# Substitutions in a minibinder against a DUF1844 protein

The target is a DUF1844 domain-containing protein from unclassified Candidatus Omnitrophota.

Target sequence: MEEKKIPDIWDVNFINFINGLGLECLMALGKLENPVTKKKESDLRQARYVIDTLDMLREKTKGNLAEDEQKILDEMLVYLKMLFVEVNQEGKDTTND

Starting minibinder: SEEAKEEARRLLEEIVELYARGEYGLPALNYIANVLMKIGFILARGEVTSEELSELKEEVLEEASKRLPPDDVEKIRRYFESVQ

Here is the predicted structure of the unmutated complex.
């Protein structure tokens, strides 16, 4: 309440690393503007690639993550996979086939 | 729940605080993405409704407008719009 504690975003650690992958996935899902193009565009192949990368990292790190690291990774994957399904359905609904 | 609403408010406020500290660049953007995903997860669990989140966003943006230039407040608003 007296102060807000934002961690050191410049520190090189597991959480800051996977946050970068989360950003890439949100951009690939069209949820955040690409800072280069200044556009929100979806690329579901790219989004899947990033989600699969995060899943691979979860397997490679099994049993070796701190509790907060594991929680952040798990919740990130649940949310990104939910968004993937949502965006994928929207694409099918807007595609005339 | 009241606990989830307070957590969501705290997360929204973290984005404002990054701007107040002048933190920009890729690490700041990475962290903002993480914060937005955490808020999205709270919403997806049904612990906060879309209406409650919208109210929290307005409260946080009003507070931000007292500290930050309008251009920064507008950028923060655009981040808030990515989760709803």
């Amino acid at each position: 309440m007296e102060e807000k504690k934002i961690p050191d975003i410049w520190d090189v650690n597991f959480i800051n690393f996977i946050n970068g992958l989360g950003l890439e996935c949100l951009m690939a899902l069209g949820k955040l503007e690409n800072p280069v193009t200044k556009k929100k565009e979806s690329d579901l192949r790219q989004a899947r690639y990033v989600i699969d990368t995060l899943d691979m990292l979860r397997e490679k790190t099994k049993g070796n993550l701190a509790e907060d690291e594991q929680k952040i990774l798990d919740e990130m994957l649940v949310y990104l996979k939910m968004l993937f399904v949502e965006v994928n359905q929207e694409g099918k609904d807007t595609t005339n086939d | 729940s009241e606990e989830a609403k307070e957590e969501a408010r705290r997360l929204l406020e973290e984005i404002v605080e990054l701007y107040a500290r002048g933190e920009y660049g890729l690490p700041a953007l990475n962290y903002i993405a993480n914060v937005l995903m955490k808020i999205g997860f709270i919403l997806a669990r049904g612990e906060v409704t879309s209406e409650e989140l919208s109210e929290l966003k307005e409260e946080v943006l009003e507070e931000a407008s007292k500290r930050l230039p309008p251009d920064d407040v507008e950028k923060i608003r655009r981040y808030f719009e990515s989760v709803q």

All structures and binding outcomes described here were computed, not measured.

## Along the edges of the interface

The first trial made the substitution L29N in helix 2 of the starting binder, the initial working design. The leucine only grazed target L23 and P35. Predicted binding was much weaker, and the variant could not be placed reliably on the target. Asparagine is polar and a poor helix former, so it may have unsettled the helix or removed useful nonpolar surface.

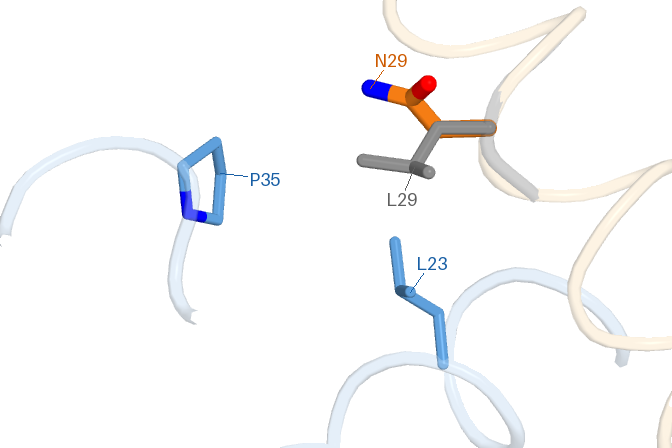
L29N overlaid on the earlier pose, with the old side chain in gray, the new one in orange, and target L23 and P35 in blue. Each close-up shows one of several predicted models, with close polar atoms joined by dashes; a bond that most other predictions lack is treated as absent in the text.

R21M+Y31T changed a helix 1 arginine that brushed target I6 and a helix 2 tyrosine that lay against target I6, P7 and I9. The pair was computed to be unfavorable. M21 settled against I6, but T31 reached only I9, and binder E14 lost its contact with I6. Threonine probably covered too little of this nonpolar stretch, although R21M may have contributed.

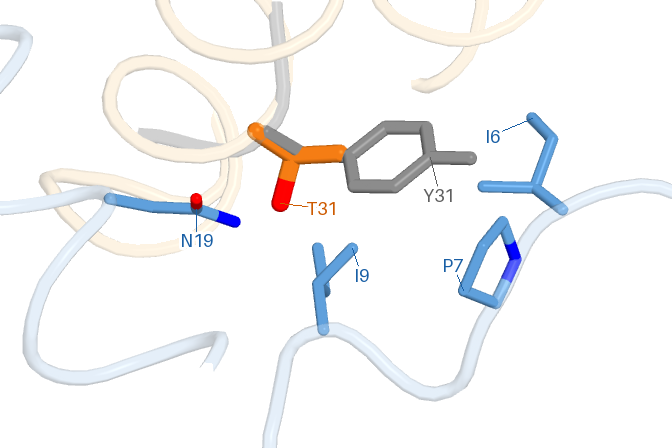
Y31T with target I6, P7, I9 and N19.

In helix 4, S82N replaced a serine lightly touching target K31 and L32. This variant was expected to be a weaker binder. Its position on the target became uncertain, which so slight an original contact does not readily explain.

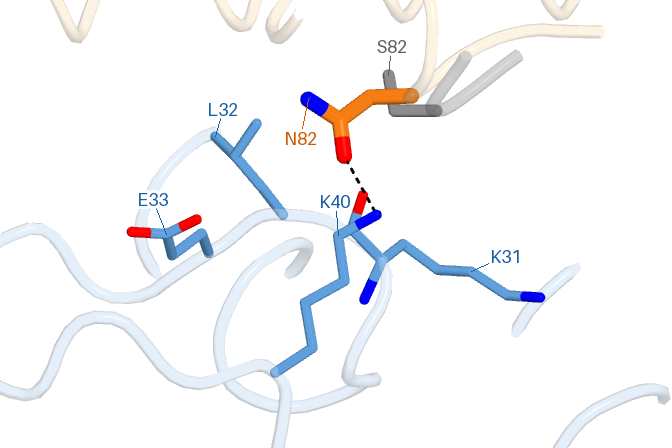
S82N with target K31, L32, E33 and K40.

## The central face of helix 2

Y31L+M37T altered the tyrosine again, along with a methionine nestled among target G22, L26, M76, Y79 and L80. The combination was predicted to be very harmful, leaving no dependable model of the complex. Short, branched threonine would probably leave the methionine's hydrophobic pocket underfilled, but the loss of the tyrosine could also have mattered.

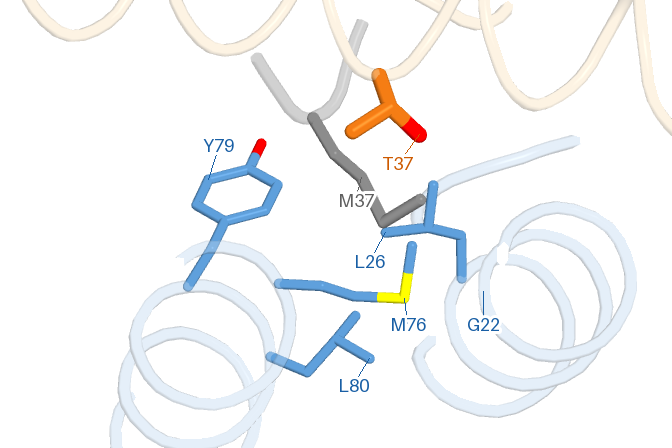
M37T with target G22, L26, M76, Y79 and L80.

One helical turn along, F41R exchanged a phenylalanine resting on target E75 and V78. Predicted binding became far weaker, and no convincing arrangement emerged. Arginine might in principle pair with E75, but this position seems to need a nonpolar side chain more than an opposite charge.

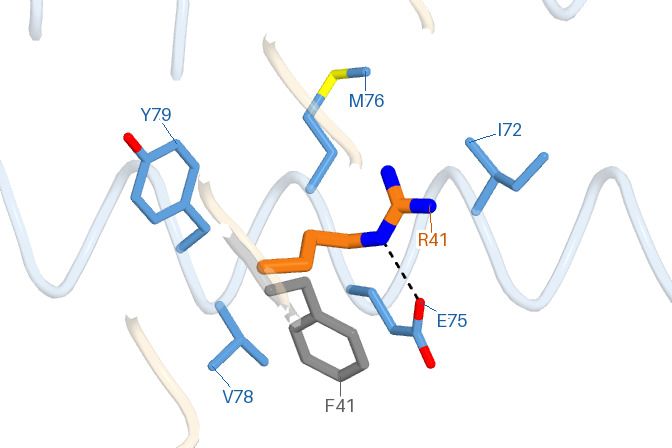
F41R with target I72, E75, M76, V78 and Y79.

A33V+F41I changed the same phenylalanine and an alanine that sat against target L23. Together they were computed to be strongly unfavorable, with no well-defined binding mode. Both new residues are hydrophobic, but they branch at the first side-chain carbon, which suits helices poorly and adds bulk near the backbone. Either could have spoiled the fit.

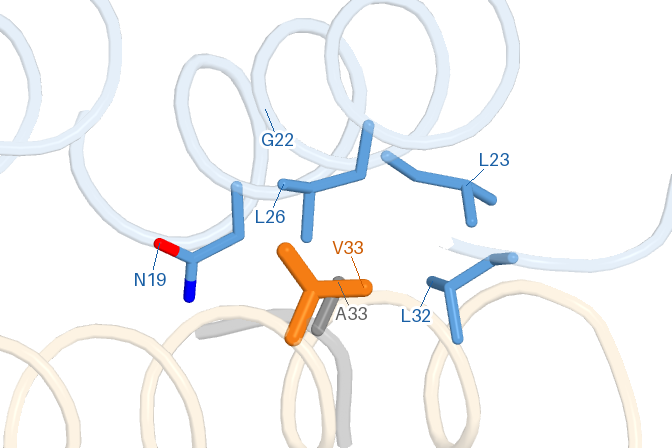
A33V with target N19, G22, L23, L26 and L32.

The next trial, N30Y, replaced an asparagine lying over target N19 and G20. The result was expected to be a much weaker binder, and its placement was unreliable. Because glycine has no side chain, a partner helix can approach closely there, and a tyrosine ring may have been hard to accommodate.

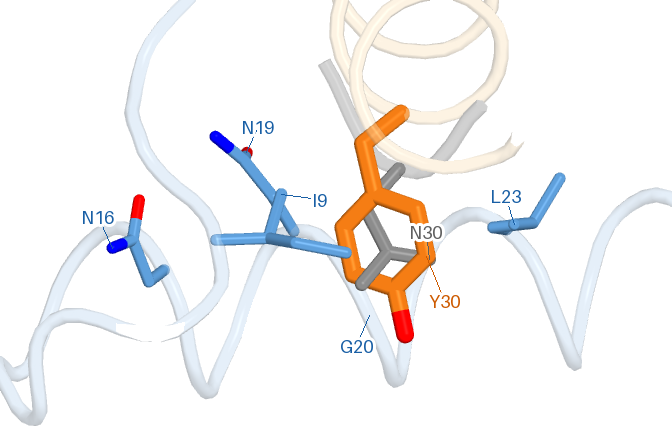
N30Y with target I9, N16, N19, G20 and L23.

## The ends of helix 2 and the target's N-terminal segment

P27M+L29W removed a proline that touched target I9 and W10, as well as the leucine skimming target L23 and P35. Predicted binding was far weaker, and the complex had no trustworthy geometry. Proline may both shape the start of helix 2 and offer a compact surface to W10, while tryptophan may have been too large at position 29. The two effects could not be separated.

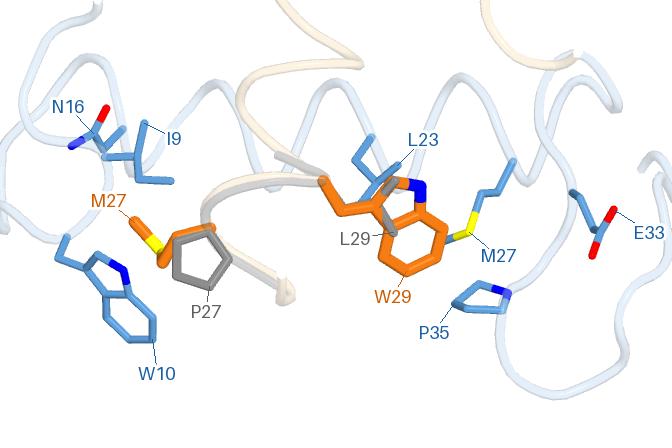
P27M+L29W overlaid on the earlier pose, with target I9, W10, N16, L23, M27, E33 and P35.

E14K+E23I replaced two glutamates, the first in helix 1 against target I6 and the second in a loop against target I9. This pair was predicted to be very harmful. No clear pose remained to inspect, but the substitutions removed negative charge near a target segment that carries K4 and K5, which may have played a part.

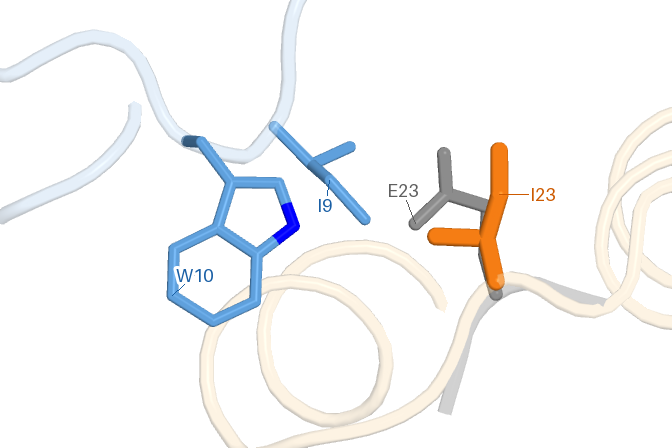
E23I overlaid on the earlier pose, with target I9 and W10.

L26Q+A44K changed opposite ends of helix 2, where the leucine had marginal contact with target L23 and the alanine touched target M82. Predicted binding was stronger, and the pair entered the working design. Q26 still only brushed L23, whereas K44 lay along target Y79 and M82 and formed a salt bridge with target E86. Lysine suits such a site because its carbon chain can cover nonpolar groups while its charged tip reaches an acid. It was the likelier source of the gain, though it was never tested alone.

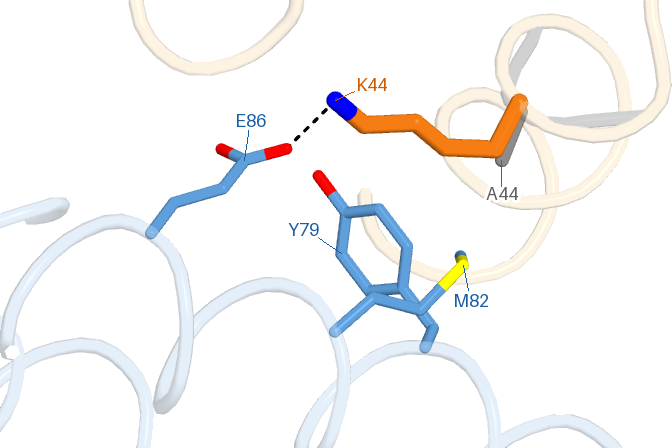
A44K with target Y79, M82 and E86.

On this new background, Y31R replaced the tyrosine spanning target I6, P7 and I9. It was computed to be unfavorable. Arginine kept only the I9 contact, and a hydrogen bond gained between binder N34 and target N19 did not compensate. A flexible, charged chain was probably a poor stand-in for a flat ring against proline and isoleucine.

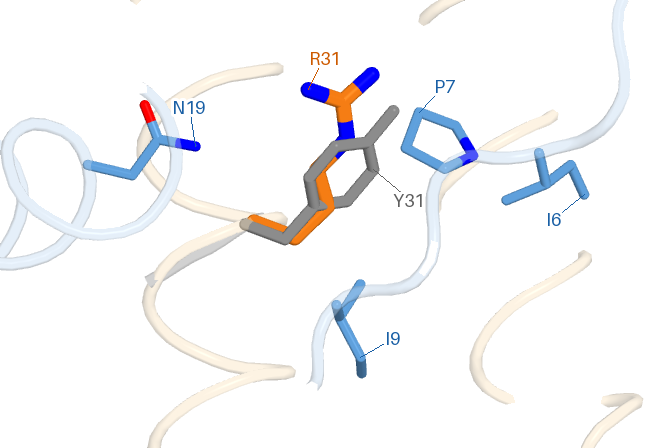
Y31R with target I6, P7, I9 and N19.

E14I+M37W combined a change at the glutamate beside target I6 with one at the methionine enclosed by target G22, L26, M76, Y79 and L80. The variant was expected to be a far weaker binder and could not be positioned with confidence. Rigid tryptophan may have overfilled a pocket to which methionine could adapt, but losing the glutamate may have been enough on its own.

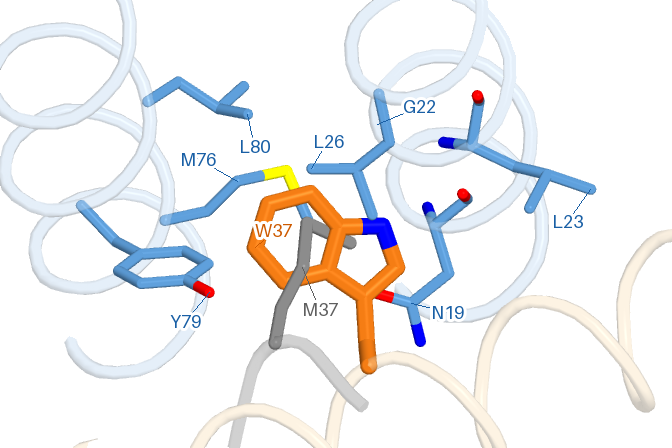
M37W with target N19, G22, L23, L26, M76, Y79 and L80.

N30Y+Y31A changed the asparagine over target N19 and G20 and the adjacent tyrosine on target I6, P7 and I9. Predicted binding was weaker. Y30 kept the asparagine's contacts and added target L23, but A31 touched only I9, and binder L18 lost target I6. Tyrosine could therefore be modelled at position 30, perhaps because alanine left room or because the working design had changed since N30Y was first tried. As with threonine and arginine at position 31, the lost contact with target P7 may have been costly.

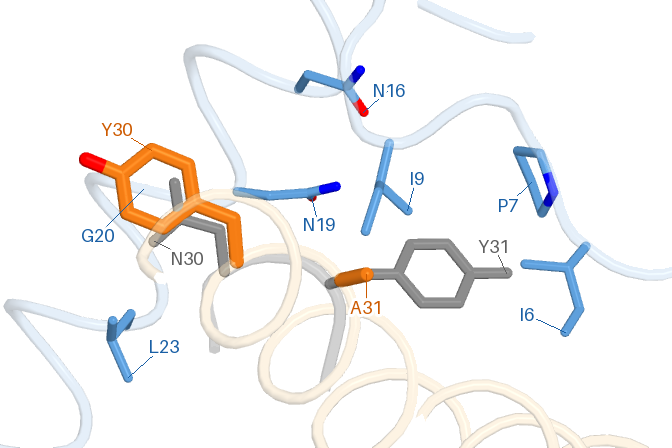
N30Y+Y31A with target I6, P7, I9, N16, N19, G20 and L23.

## Helix 1 and its neighbors

E14V changed only the glutamate that rested against target I6. It was predicted to be very harmful, and the binder no longer had a well-defined place on the target. A nonpolar neighbor thus did not make a nonpolar replacement suitable. Glutamate's reach, its charge near target K5 and its compatibility with a helix may all have mattered.

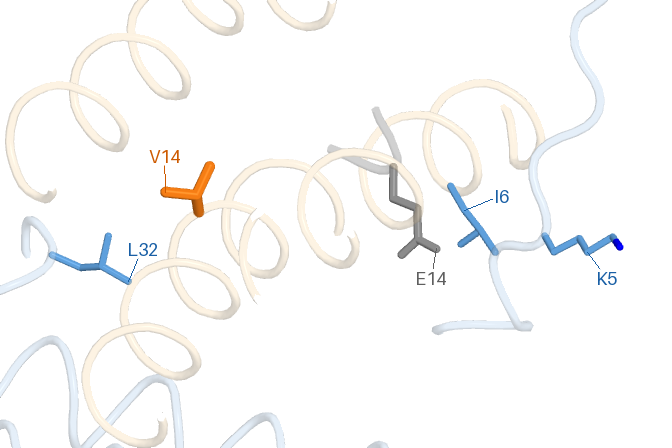
E14V overlaid on the earlier pose, with target K5, I6 and L32.

L12M replaced a helix 1 leucine that had no consistent contact with the target. The variant was expected to be a stronger binder and became the working design. Methionine made no consistent contact either, so the interface does not explain the gain. A subtle change in the binder's own packing is one possibility.

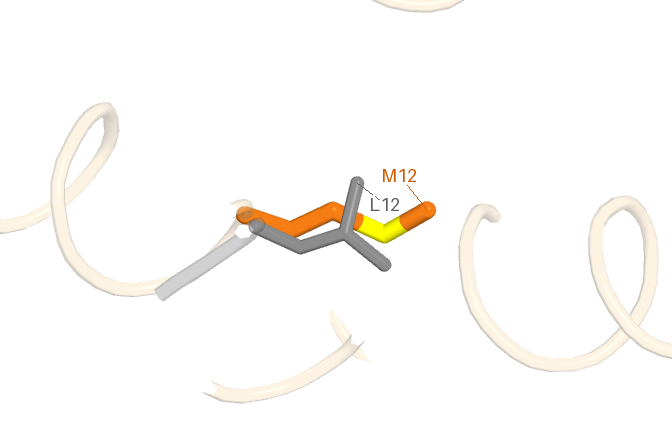
L12M, with no target residue close enough to be drawn.

E14R+N30D altered the glutamate on target I6 and the asparagine on target N19 and G20. The pair was computed to be strongly unfavorable and yielded no reliable complex. Arginine reversed the charge at an already sensitive position, while aspartate may have buried a charge with no partner to balance it.

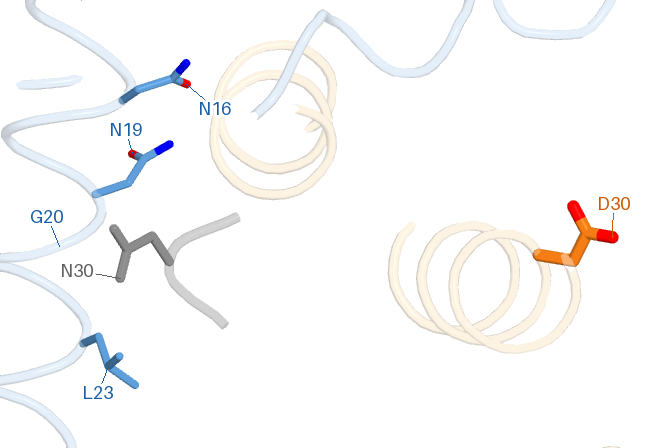
N30D overlaid on the earlier pose, with target N16, N19, G20 and L23.

E14D+A33V shortened the glutamate next to target I6 and enlarged the alanine facing target L23. Predicted binding was much weaker, again without a dependable pose. Aspartate kept the negative charge, so charge alone may not suffice at position 14. However, A33V had also been part of an earlier unfavorable pair and could have been responsible.

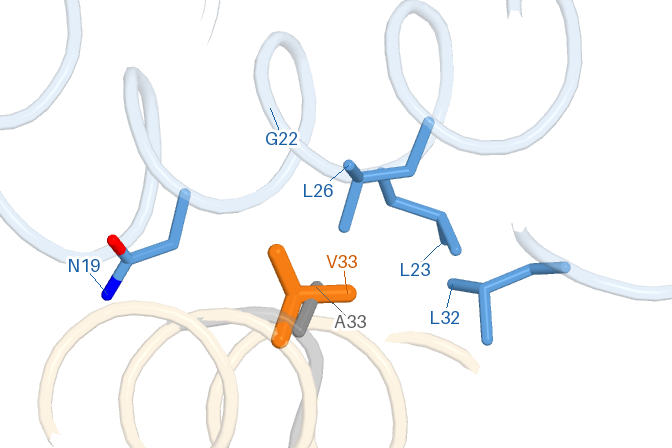
A33V with target N19, G22, L23, L26 and L32.

## Contacts from helices 2 and 4

F41L+I42M changed the phenylalanine on target E75 and V78, together with an isoleucine that had no lasting target contact. The substitutions were predicted to be helpful and were carried into the working design. L41 kept E75 and touched target Y79 in place of V78, M42 remained out of contact, and binder Y31 lost target I6 while keeping P7 and I9. Leucine is uncharged, unlike arginine, and suits a helix better than isoleucine, which may explain its fit. An indirect contribution from M42 could not be excluded.

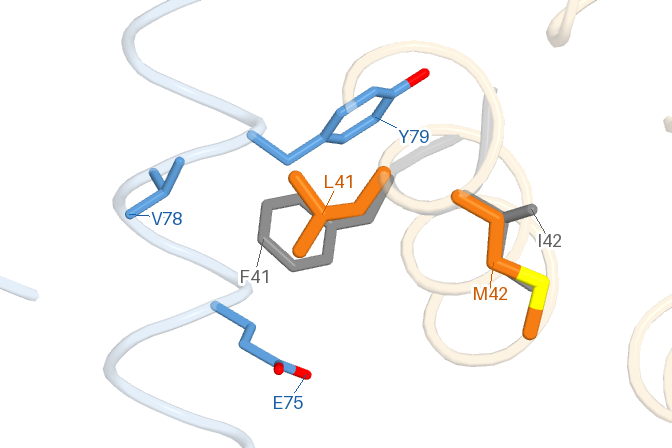
F41L+I42M with target E75, V78 and Y79.

In helix 4, R78N replaced an arginine that formed a salt bridge with target E33. Predicted binding was essentially unchanged, and the working design kept its arginine. Asparagine made no persistent target contact, suggesting that the bridge added little, as is common for charge pairs exposed to water.

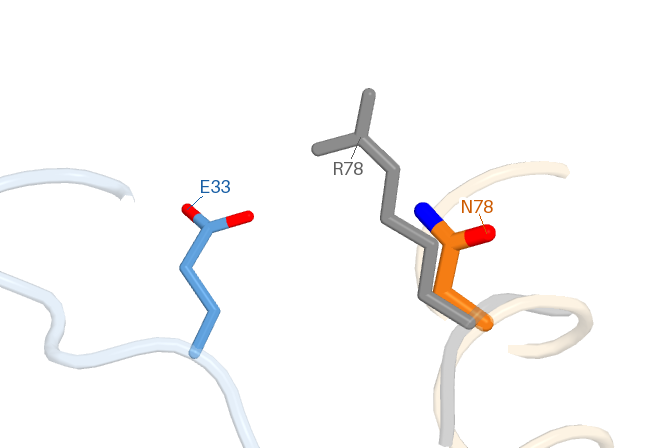
R78N with target E33.

## What the predictions favor at this target

The best design overall carried L12M, L26Q, F41L, I42M and A44K. Its predicted binding was much stronger than that of the starting binder, and its interface was modelled with confidence.

Final minibinder: SEEAKEEARRLMEEIVELYARGEYGQPALNYIANVLMKIGLMLKRGEVTSEELSELKEEVLEEASKRLPPDDVEKIRRYFESVQ

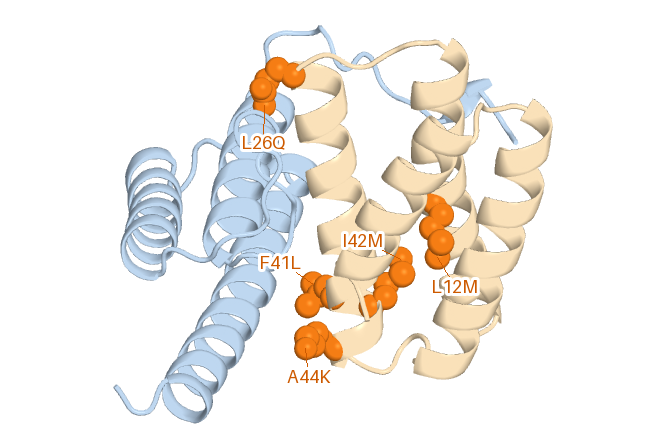
The final complex, with the target in pale blue, the binder in pale orange and the side chains that differ from the start as orange spheres.

The predictions favored a binder whose helix 2 carried most of the interface. At its center, flexible, hydrophobic M37 filled the pocket formed by target G22, L26, M76, Y79 and L80. Nearby, compact binder residues N30 and A33 faced target N19, G20 and L23. Farther along, the favored arrangement placed nonpolar L41 against target E75 and Y79, with K44 reaching target E86 and R45 pairing with target E75.

At the target's N-terminal segment, the predictions favored the aromatic ring of binder Y31 over P7 and I9, and glutamate at binder position 14 beside I6. Binder P27 and E23 also met target I9 and W10, though neither was tested alone.

The single substitutions argued against arginine at binder positions 31 and 41, valine at 14, tyrosine at 30 and asparagine at 29 or 82. With less certainty, the paired ones argued against resizing M37 or enlarging A33. The salt bridge from binder R78 appeared dispensable, whereas positions with little or no target contact could still shift predicted binding in either direction.